Engineer: The target is a bacterial Rrf2 family transcriptional regulator: MSTVLKLSEAASIAFHAMLFVAENTDGPVSAKTIASALDVSEAHLAKVLQRLAGVGLLRSTRGPKGGFTLGKPAKKITLLDVYEAIEGALSSARCLFGTPICDRKQCIFGEILPEVSKRLREHMATKTLFQLAQ

The starting design is a nanobody, numbered sequentially along its chain: QVQLVESGGGLVQPGRSLRLSCAASGYTISTGTMAWYRQAPGKQRELVASISARGQIYYADSVKGRFTISRDNGKNTVYLQMNSLKPEDTAVYYCNVILTRYWGQGTQVTVSS

Predicted complex (target, then binder):
């Protein structure tokens, strides 16, 4: 089943990992803890956490009491920040196939794809982890 | 409409045991990660234990070896067996479905001599 928005398993894990860390502020949260909470393998999660830390959305600390904390305040982290850390820039979709396959000035599906994409982008750009970690 | 109802809290002496129950309705506990959190006065809420849909279990270091999380999918209920209780375990204990807004009302556990 295809979707109008490209959303990978890695992006889903990233959203939920970021939210979990935002909701558990009593010190650093280990990869093992996050993996158990999200019911995913540690190996798959580790790659996602590395990318999030690499862009500054998470902070990694070493040692037996180490783990992950938010790299900046939850009220400064948007869903779009997290999405783009994994998927790259979110752009308006103009064609159901991702790349235009017809040479028409107007899409046979009308304006539905750009309208949905715009609404989604606006939502993701305005919603913060702080608002969602309520 | 989802409800989580905790029970089993109380006042006990150090070294004693309590068993907390979290009965869920409107949510099938086998489909998600169920957790116990606790919050002592003046402290941040902390994750105590969790059990995932596939049976992955987590315990905080402070309770490992003393507390056991379990579930009965037939009764749609999650348990926390708390042995060798210490005064530091005094808190309100909450049942939660991880990454959702579904929280129980909390049950007070007080460990005092």
């Amino acid at each position: 089943m295809s979707t109008v928005l490209k959303l990978s398993e890695a992006a889903s894990i990233a959203f939920h990992a970021m939210l979990f860390v935002a909701e558990n502020t009593d010190g650093p949260v280990s990869a093992k803890t996050i993996a158990s909470a999200l019911d995913v393998s540690e190996a798959h999660l580790a790659k996602v956490l590395q990318r999030l830390a690499g862009v500054g959305l998470l902070r990694s600390t070493r040692g037996p009491k180490g783990g992950f904390t938010l790299g900046k305040p939850a009220k400064k982290i948007t869903l779009l920040d997290v999405y783009e850390a994994i998927e790259g820039a979110l752009s308006s979709a103009r064609c159901l196939f991702g790349t235009p396959i017809c040479d028409r000035k107007q899409c046979i599906f009308g304006e539905i794809l750009p309208e949905v994409s715009k609404r989604l982008r606006e939502h993701m750009a305005t919603k913060t982890l702080f608002q969602l970690a309520q | 409409q989802v409800q989580l109802v905790e029970s089993g809290g109380g006042l006990v002496q150090p070294g004693r045991s309590l068993r907390l129950s979290c009965a869920a309705s409107g949510y099938t506990i086998s489909t998600g990660t169920m957790a116990w959190y606790r919050q002592a006065p003046g402290k941040q809420r902390e994750l105590v234990a969790s059990i995932s849909a596939r049976g992955q279990i987590y315990y905080a270091d402070s309770v490992k070896g003393r507390f056991t999380i379990s579930r009965d999918n037939g009764k749609n209920t999650v348990y926390l067996q708390m042995n060798s209780l210490k005064p530091e375990d005094t808190a309100v204990y909450y049942c939660n479905v991880i990454l959702t807004r579904y929280w129980g009302q909390g049950t007070q556990v007080t460990v005092s001599s």

How does it sit?

Analyst: Every structure and outcome here comes from computation, not laboratory measurement. The binder's CDR2 gathers around the target's loop residue Asp39, with Ser52, Arg54 and Gln56 hydrogen bonding to it, while Tyr58 rests on the target's Thr33. The binder's own Thr33, in CDR1, hydrogen bonds to the backbone of the target's Ala37. From CDR3, Ile98 and Leu99 cover a largely hydrophobic helical patch around the target's Phe20. Framework residues Tyr37, Gln44 and Glu46 meet the target's loop from Asn24 to Asp26.

Engineer: Each candidate builds on the template, meaning the best design so far. With alanine in place of the binder's Ser52, is predicted binding stronger or weaker?

Analyst: Weaker. Serine hydrogen bonds to the target's Asp39 and sits against it; with alanine, the complex cannot be placed reliably. The missing hydroxyl probably helps hold CDR2 on that aspartate, so serine stays.

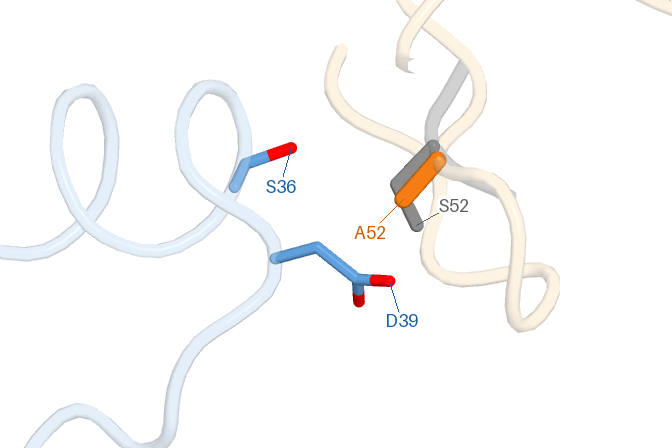
Alanine in place of Ser52 near the target's Ser36 and Asp39, with the old side chain gray, the new one orange and target residues blue. Throughout, dashed lines are the polar contacts of just the one model drawn; only those that persist from model to model count as bonds in the text.

Engineer: Does leucine in place of the binder's Thr33 make a better predicted binder?

Analyst: No, a far worse one. Threonine touches the target's Ala37 and hydrogen bonds to its backbone, whereas the leucine candidate has no dependable pose. Leucine is larger and lacks a hydroxyl, and either difference could matter so near the target's main chain.

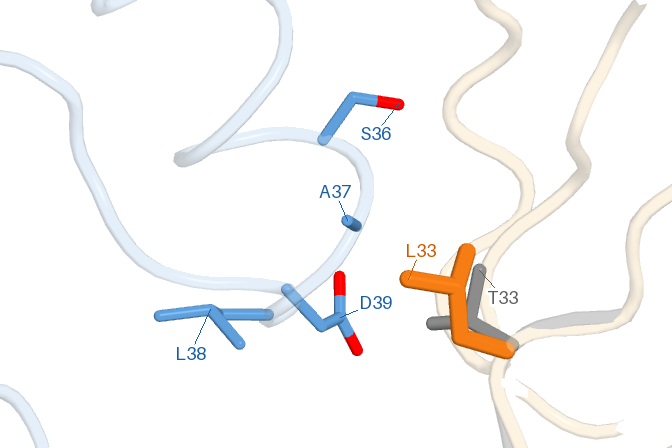
Leucine in place of Thr33, overlaid on the template's pose beside target residues Ser36 to Asp39.

Engineer: Is predicted binding preserved, improved or reduced with arginine in place of Gln56 and glutamine in place of Tyr58, both in CDR2?

Analyst: Improved. Gln56 offers a hydrogen bond to the target's Asp39. Arginine, longer and positively charged, forms a salt bridge there and hydrogen bonds to the backbone of Ala35 and Val40, as well as to Ser36. Gln58 spreads across the target's Lys32, Thr33 and Ser36, where tyrosine meets only Thr33. Either substitution could be responsible, and both enter the template.

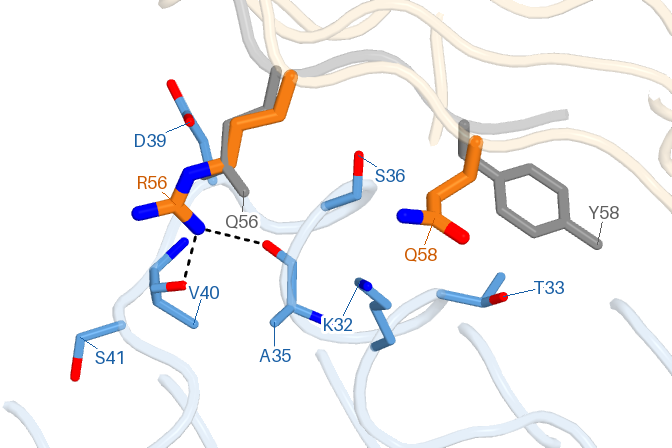
Arginine in place of Gln56 and glutamine in place of Tyr58, with the target's Lys32, Thr33, Ala35, Ser36, Asp39 and Val40.

Engineer: With glycine in place of Arg101 in CDR3, is the candidate predicted to bind more tightly or more loosely than the template?

Analyst: More tightly. Arginine and glycine both merely graze the target's Gln134, so the contacts don't explain it. Glycine might let the loop settle differently, but that is conjecture. Gly101 is carried forward.

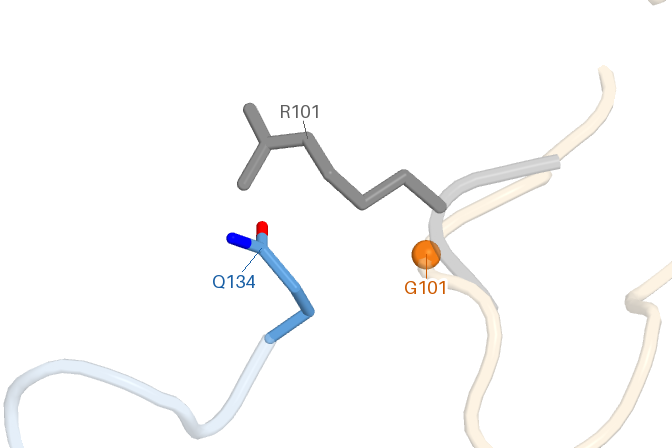
Glycine in place of Arg101, near the target's Gln134.

Engineer: Which better describes lysine in place of the binder's Arg54, a stronger predicted binder or a weaker one?

Analyst: Neither; it is about equivalent. Lysine loses the salt bridge to the target's Asp39 but still lies against it and keeps the backbone hydrogen bond. Nearby, the binder's Ala53 gains a backbone bond to Asp39, and Arg56 trades its bond to the target's Ala35 for contact with Val40. This salt bridge looks dispensable, and the template is unchanged.

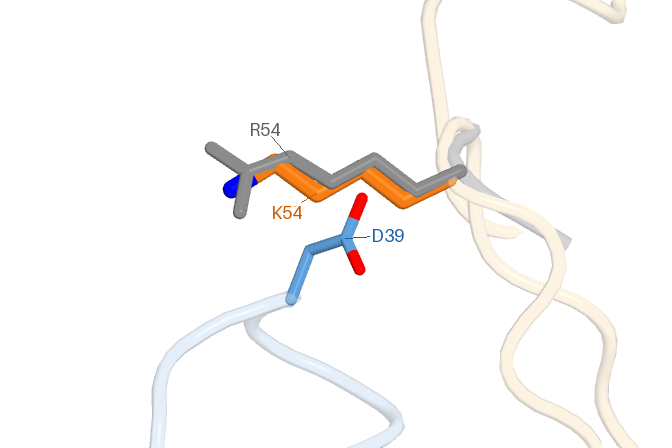
Lysine in place of Arg54, beside the target's Asp39.

Engineer: Is leucine in place of Ser50, in CDR2, expected to make a better binder?

Analyst: Yes. Serine hardly reaches the target's Ser36, while leucine nestles against both Ser36 and Ala37, plausibly filling a gap with nonpolar surface. The binder's Gln58 also gains a hydrogen bond to Ser36, although Arg54 loses its salt bridge. Leu50 joins the template.

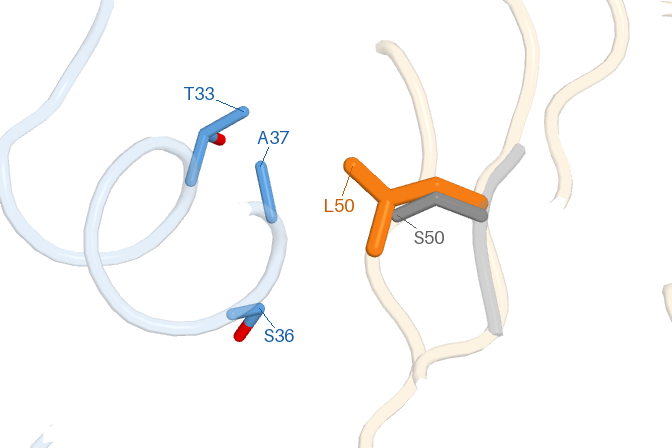
Leucine in place of Ser50, with the target's Thr33, Ser36 and Ala37.

Engineer: Does methionine in place of Ile98 in CDR3 preserve, improve or reduce predicted binding?

Analyst: It reduces it. Both side chains lean on the target's Phe20, but the binder's framework Arg45 loses its hydrogen bond to the backbone of the target's Glu23. The longer, more flexible methionine may seat the binder a little differently. Isoleucine remains.

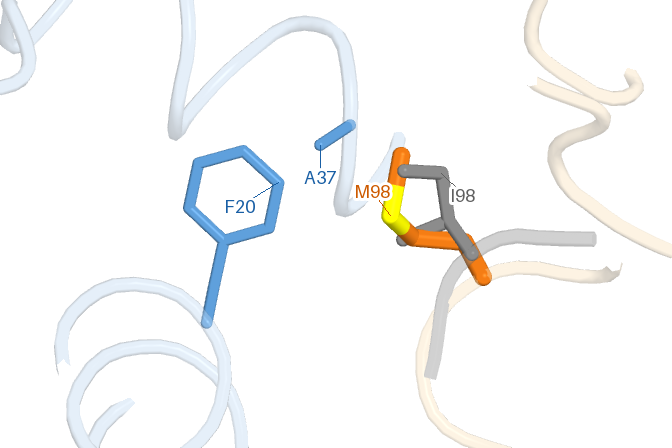
Methionine in place of Ile98, with the target's Phe20 and Ala37.

Engineer: Is modelled binding tighter or looser with histidine in place of both the binder's Thr33 and Arg54?

Analyst: Looser. His33 gives up the hydrogen bond and contact with the target's Ala37 and touches Asp39 instead. His54 keeps the backbone bond to Asp39 and adds another hydrogen bond, and the binder's Ile98 now reaches Ala37. Given the leucine result, I suspect position 33, but this pair cannot separate the causes. Neither is kept.

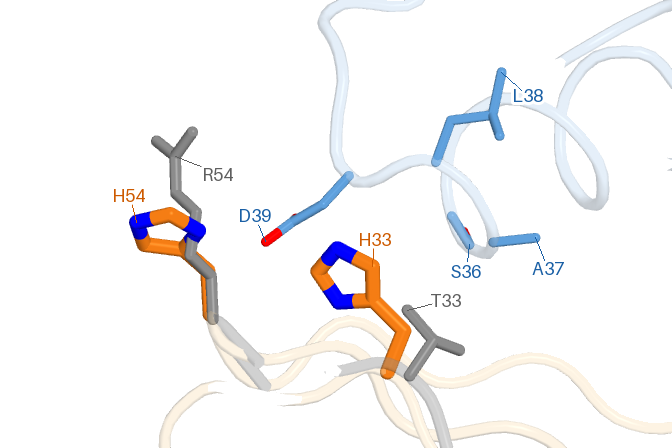
Histidines in place of Thr33 and Arg54, alongside target residues Ser36 to Asp39.

Engineer: Take serine in place of the binder's Leu50, with tyrosine in place of Ile98. Is that a stronger or weaker predicted binder?

Analyst: Much weaker, with no trustworthy pose to inspect. In the template, Leu50 covers the target's Ser36 and Ala37, and Ile98 meets Phe20. Restoring serine undoes an earlier gain, and tyrosine may be too bulky beside Phe20, though its share of the loss is unclear.

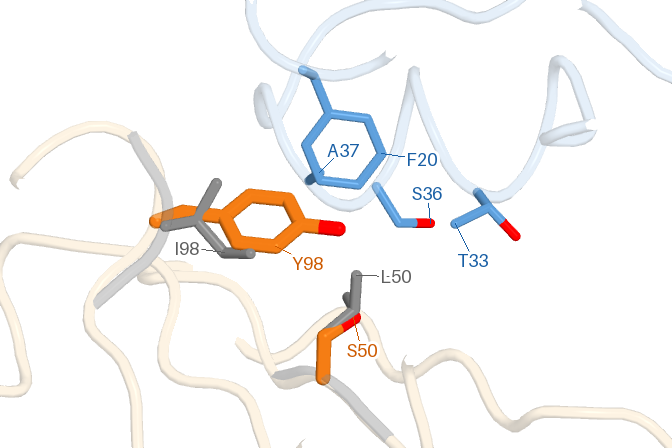
Serine in place of Leu50 and tyrosine in place of Ile98, overlaid on the template's pose near the target's Phe20, Ser36 and Ala37.

Engineer: Does arginine in place of the binder's Ser52 give a better binder in the predictions?

Analyst: No, a much worse one. Serine's close, hydrogen-bonded fit against the target's Asp39 gives way to an uncertain placement of the binder. Arginine complements aspartate in charge, but probably lacks room here. Together with the alanine result, this suggests the site needs something both small and polar.

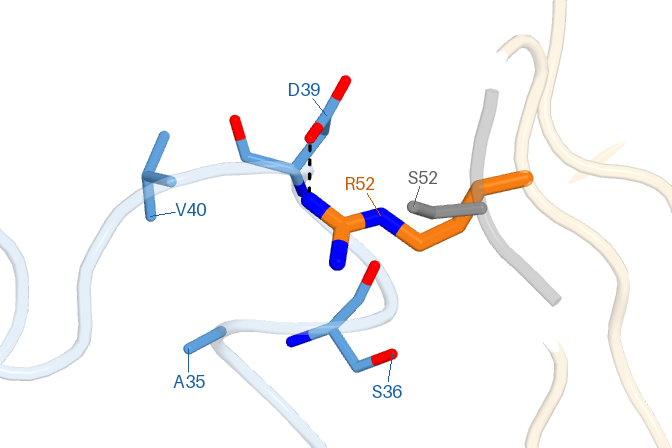
Arginine in place of Ser52, with the target's Ala35, Ser36, Asp39 and Val40.

Engineer: Is predicted binding preserved, improved or reduced by threonine in place of Ala53 in CDR2?

Analyst: Preserved. Alanine only brushes the target's Asp39, and threonine adds a hydrogen bond to it. That bond may do little more than replace one with water, on an aspartate that already has several partners. The template keeps alanine.

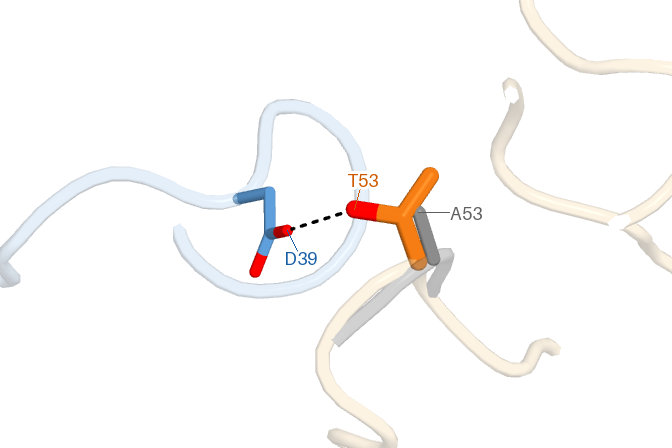
Threonine in place of Ala53, beside the target's Asp39.

Engineer: Relative to the template, is phenylalanine in place of the binder's Ile98 tighter or looser in the predictions?

Analyst: Far looser. The ring keeps contact with the target's Phe20 and adds Ala37, but other contacts go. The binder's Thr33 no longer rests on Ala37, Ser52 eases away from Asp39, and Arg45 loses its bond to Glu23. The extra bulk seems to pry the surrounding interface apart.

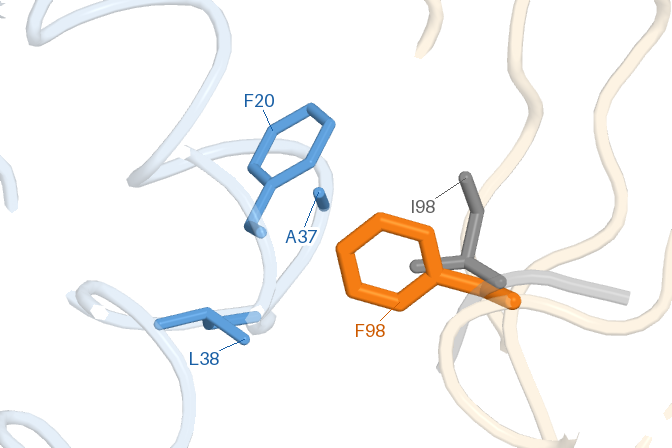
Phenylalanine in place of Ile98, with the target's Phe20, Ala37 and Leu38.

Engineer: With valine in place of Ala53 and leucine in place of Arg54, is the binder expected to be stronger or weaker?

Analyst: Neither, roughly. Val53 forms a backbone hydrogen bond to the target's Asp39, which alanine scarcely touches. Leu54 keeps arginine's backbone bond and contact there, while the binder's Ser52 sits less snugly. Main-chain bonds need no particular side chain, which may explain the tolerance. The template stands.

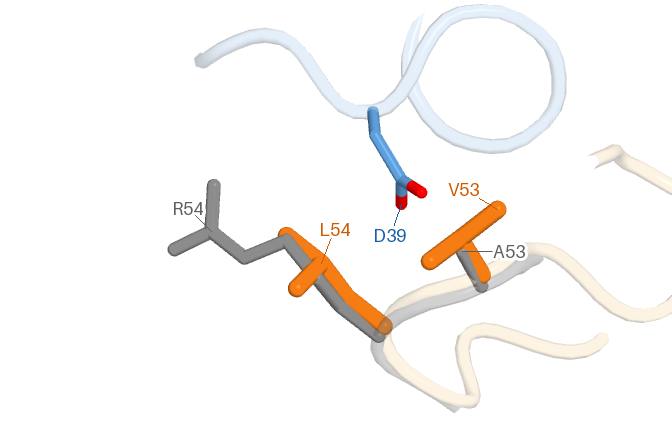
Valine in place of Ala53 and leucine in place of Arg54, next to the target's Asp39.

Engineer: Does valine in place of the binder's Ile98 make a better predicted binder?

Analyst: No, it is about the same. Valine meets the target's Phe20 as isoleucine does. Both are compact and branch close to the backbone, a shape that appears to suit this spot better than methionine or an aromatic ring. Isoleucine stays.

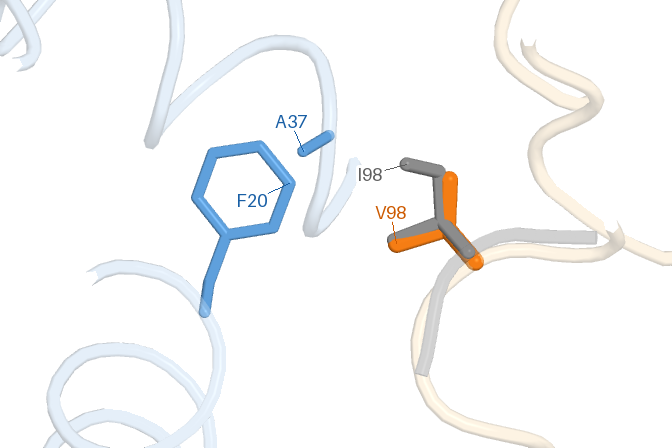
Valine in place of Ile98, with the target's Phe20 and Ala37.

Engineer: Is modelled binding preserved, improved or reduced with lysine in place of the binder's Leu50?

Analyst: Greatly reduced. Leucine lies against the target's Ser36 and Ala37, but the lysine candidate yields no credible arrangement. Lysine would probably bury a charge against a stretch of helix with no acid to pair it, so leucine remains.

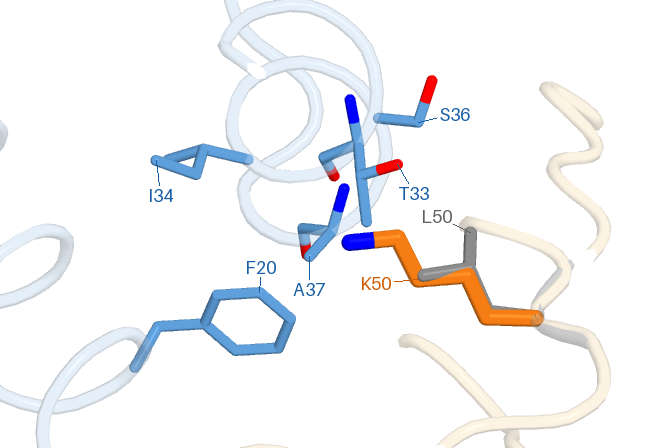
Lysine in place of Leu50, overlaid on the template's pose near the target's Phe20, Thr33, Ser36 and Ala37.

Engineer: Is predicted binding tighter or looser with aspartate in place of the binder's Ala53 and leucine in place of Arg56?

Analyst: Looser. Asp53 brings a negative charge near the target's Asp39, where alanine is neutral. Leu56 retains only the contact with Ser36, losing arginine's salt bridge and its bonds to Ala35 and Val40. The binder's Arg54 regains a salt bridge but loses its backbone bond, and Arg45 lets go of the target's Glu23. Both substitutions plausibly hurt, and neither is adopted.

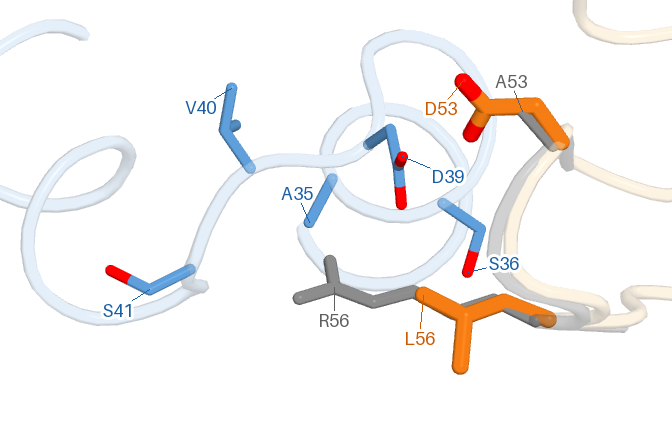
Aspartate in place of Ala53 and leucine in place of Arg56, with the target's Ala35, Ser36, Asp39 and Val40.

Engineer: Is alanine in place of the binder's Arg54 a stronger or weaker binder in the predictions?

Analyst: Neither; it is comparable, so the template holds. Alanine no longer leans on the target's Asp39, and the binder's Arg56 loses its bond to Ala35, but the backbone hydrogen bond from position 54 survives. As with lysine and leucine, the main chain seems to be what counts.

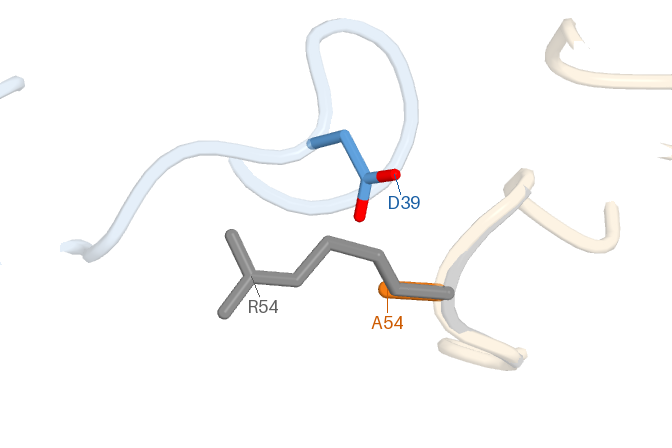
Alanine in place of Arg54, beside the target's Asp39.

Engineer: Which design comes out best overall?

Analyst: The template carrying Leu50, Arg56, Gln58 and Gly101. It has a confidently modelled interface and is predicted to bind far better than the start: QVQLVESGGGLVQPGRSLRLSCAASGYTISTGTMAWYRQAPGKQRELVALISARGRIQYADSVKGRFTISRDNGKNTVYLQMNSLKPEDTAVYYCNVILTGYWGQGTQVTVSS

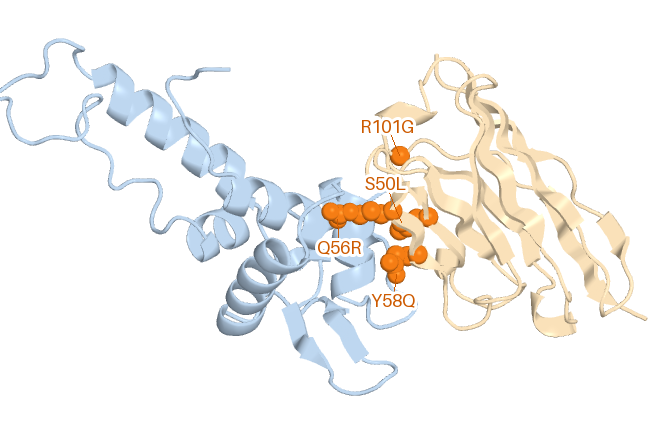
The final complex, with the target pale blue, the binder pale orange and side chains that differ from the start as orange spheres.

Engineer: What does this target want from a binder?

Analyst: The predictions favor small hydroxyl side chains at two close approaches: the binder's Thr33 at the target's Ala37 backbone, and Ser52 at Asp39. They favor nonpolar leucine at binder position 50, over the target's Ser36 and Ala37, and compact isoleucine or valine at 98, against Phe20. Leu99 covers the neighboring patch, though it is never varied. Arg56 and Gln58 are favored as a pair, with arginine engaging Asp39 and the target's backbone and glutamine lying along the helix. Glycine is preferred to arginine at 101, for unclear reasons, while 53 and 54 accept several side chains.

The predictions argue against bulk at binder positions 33, 52 and 98, removing the hydroxyl at 52, and lysine at 50. They also disfavor combining an acid at 53 with the loss of Arg56, right beside the target's Asp39.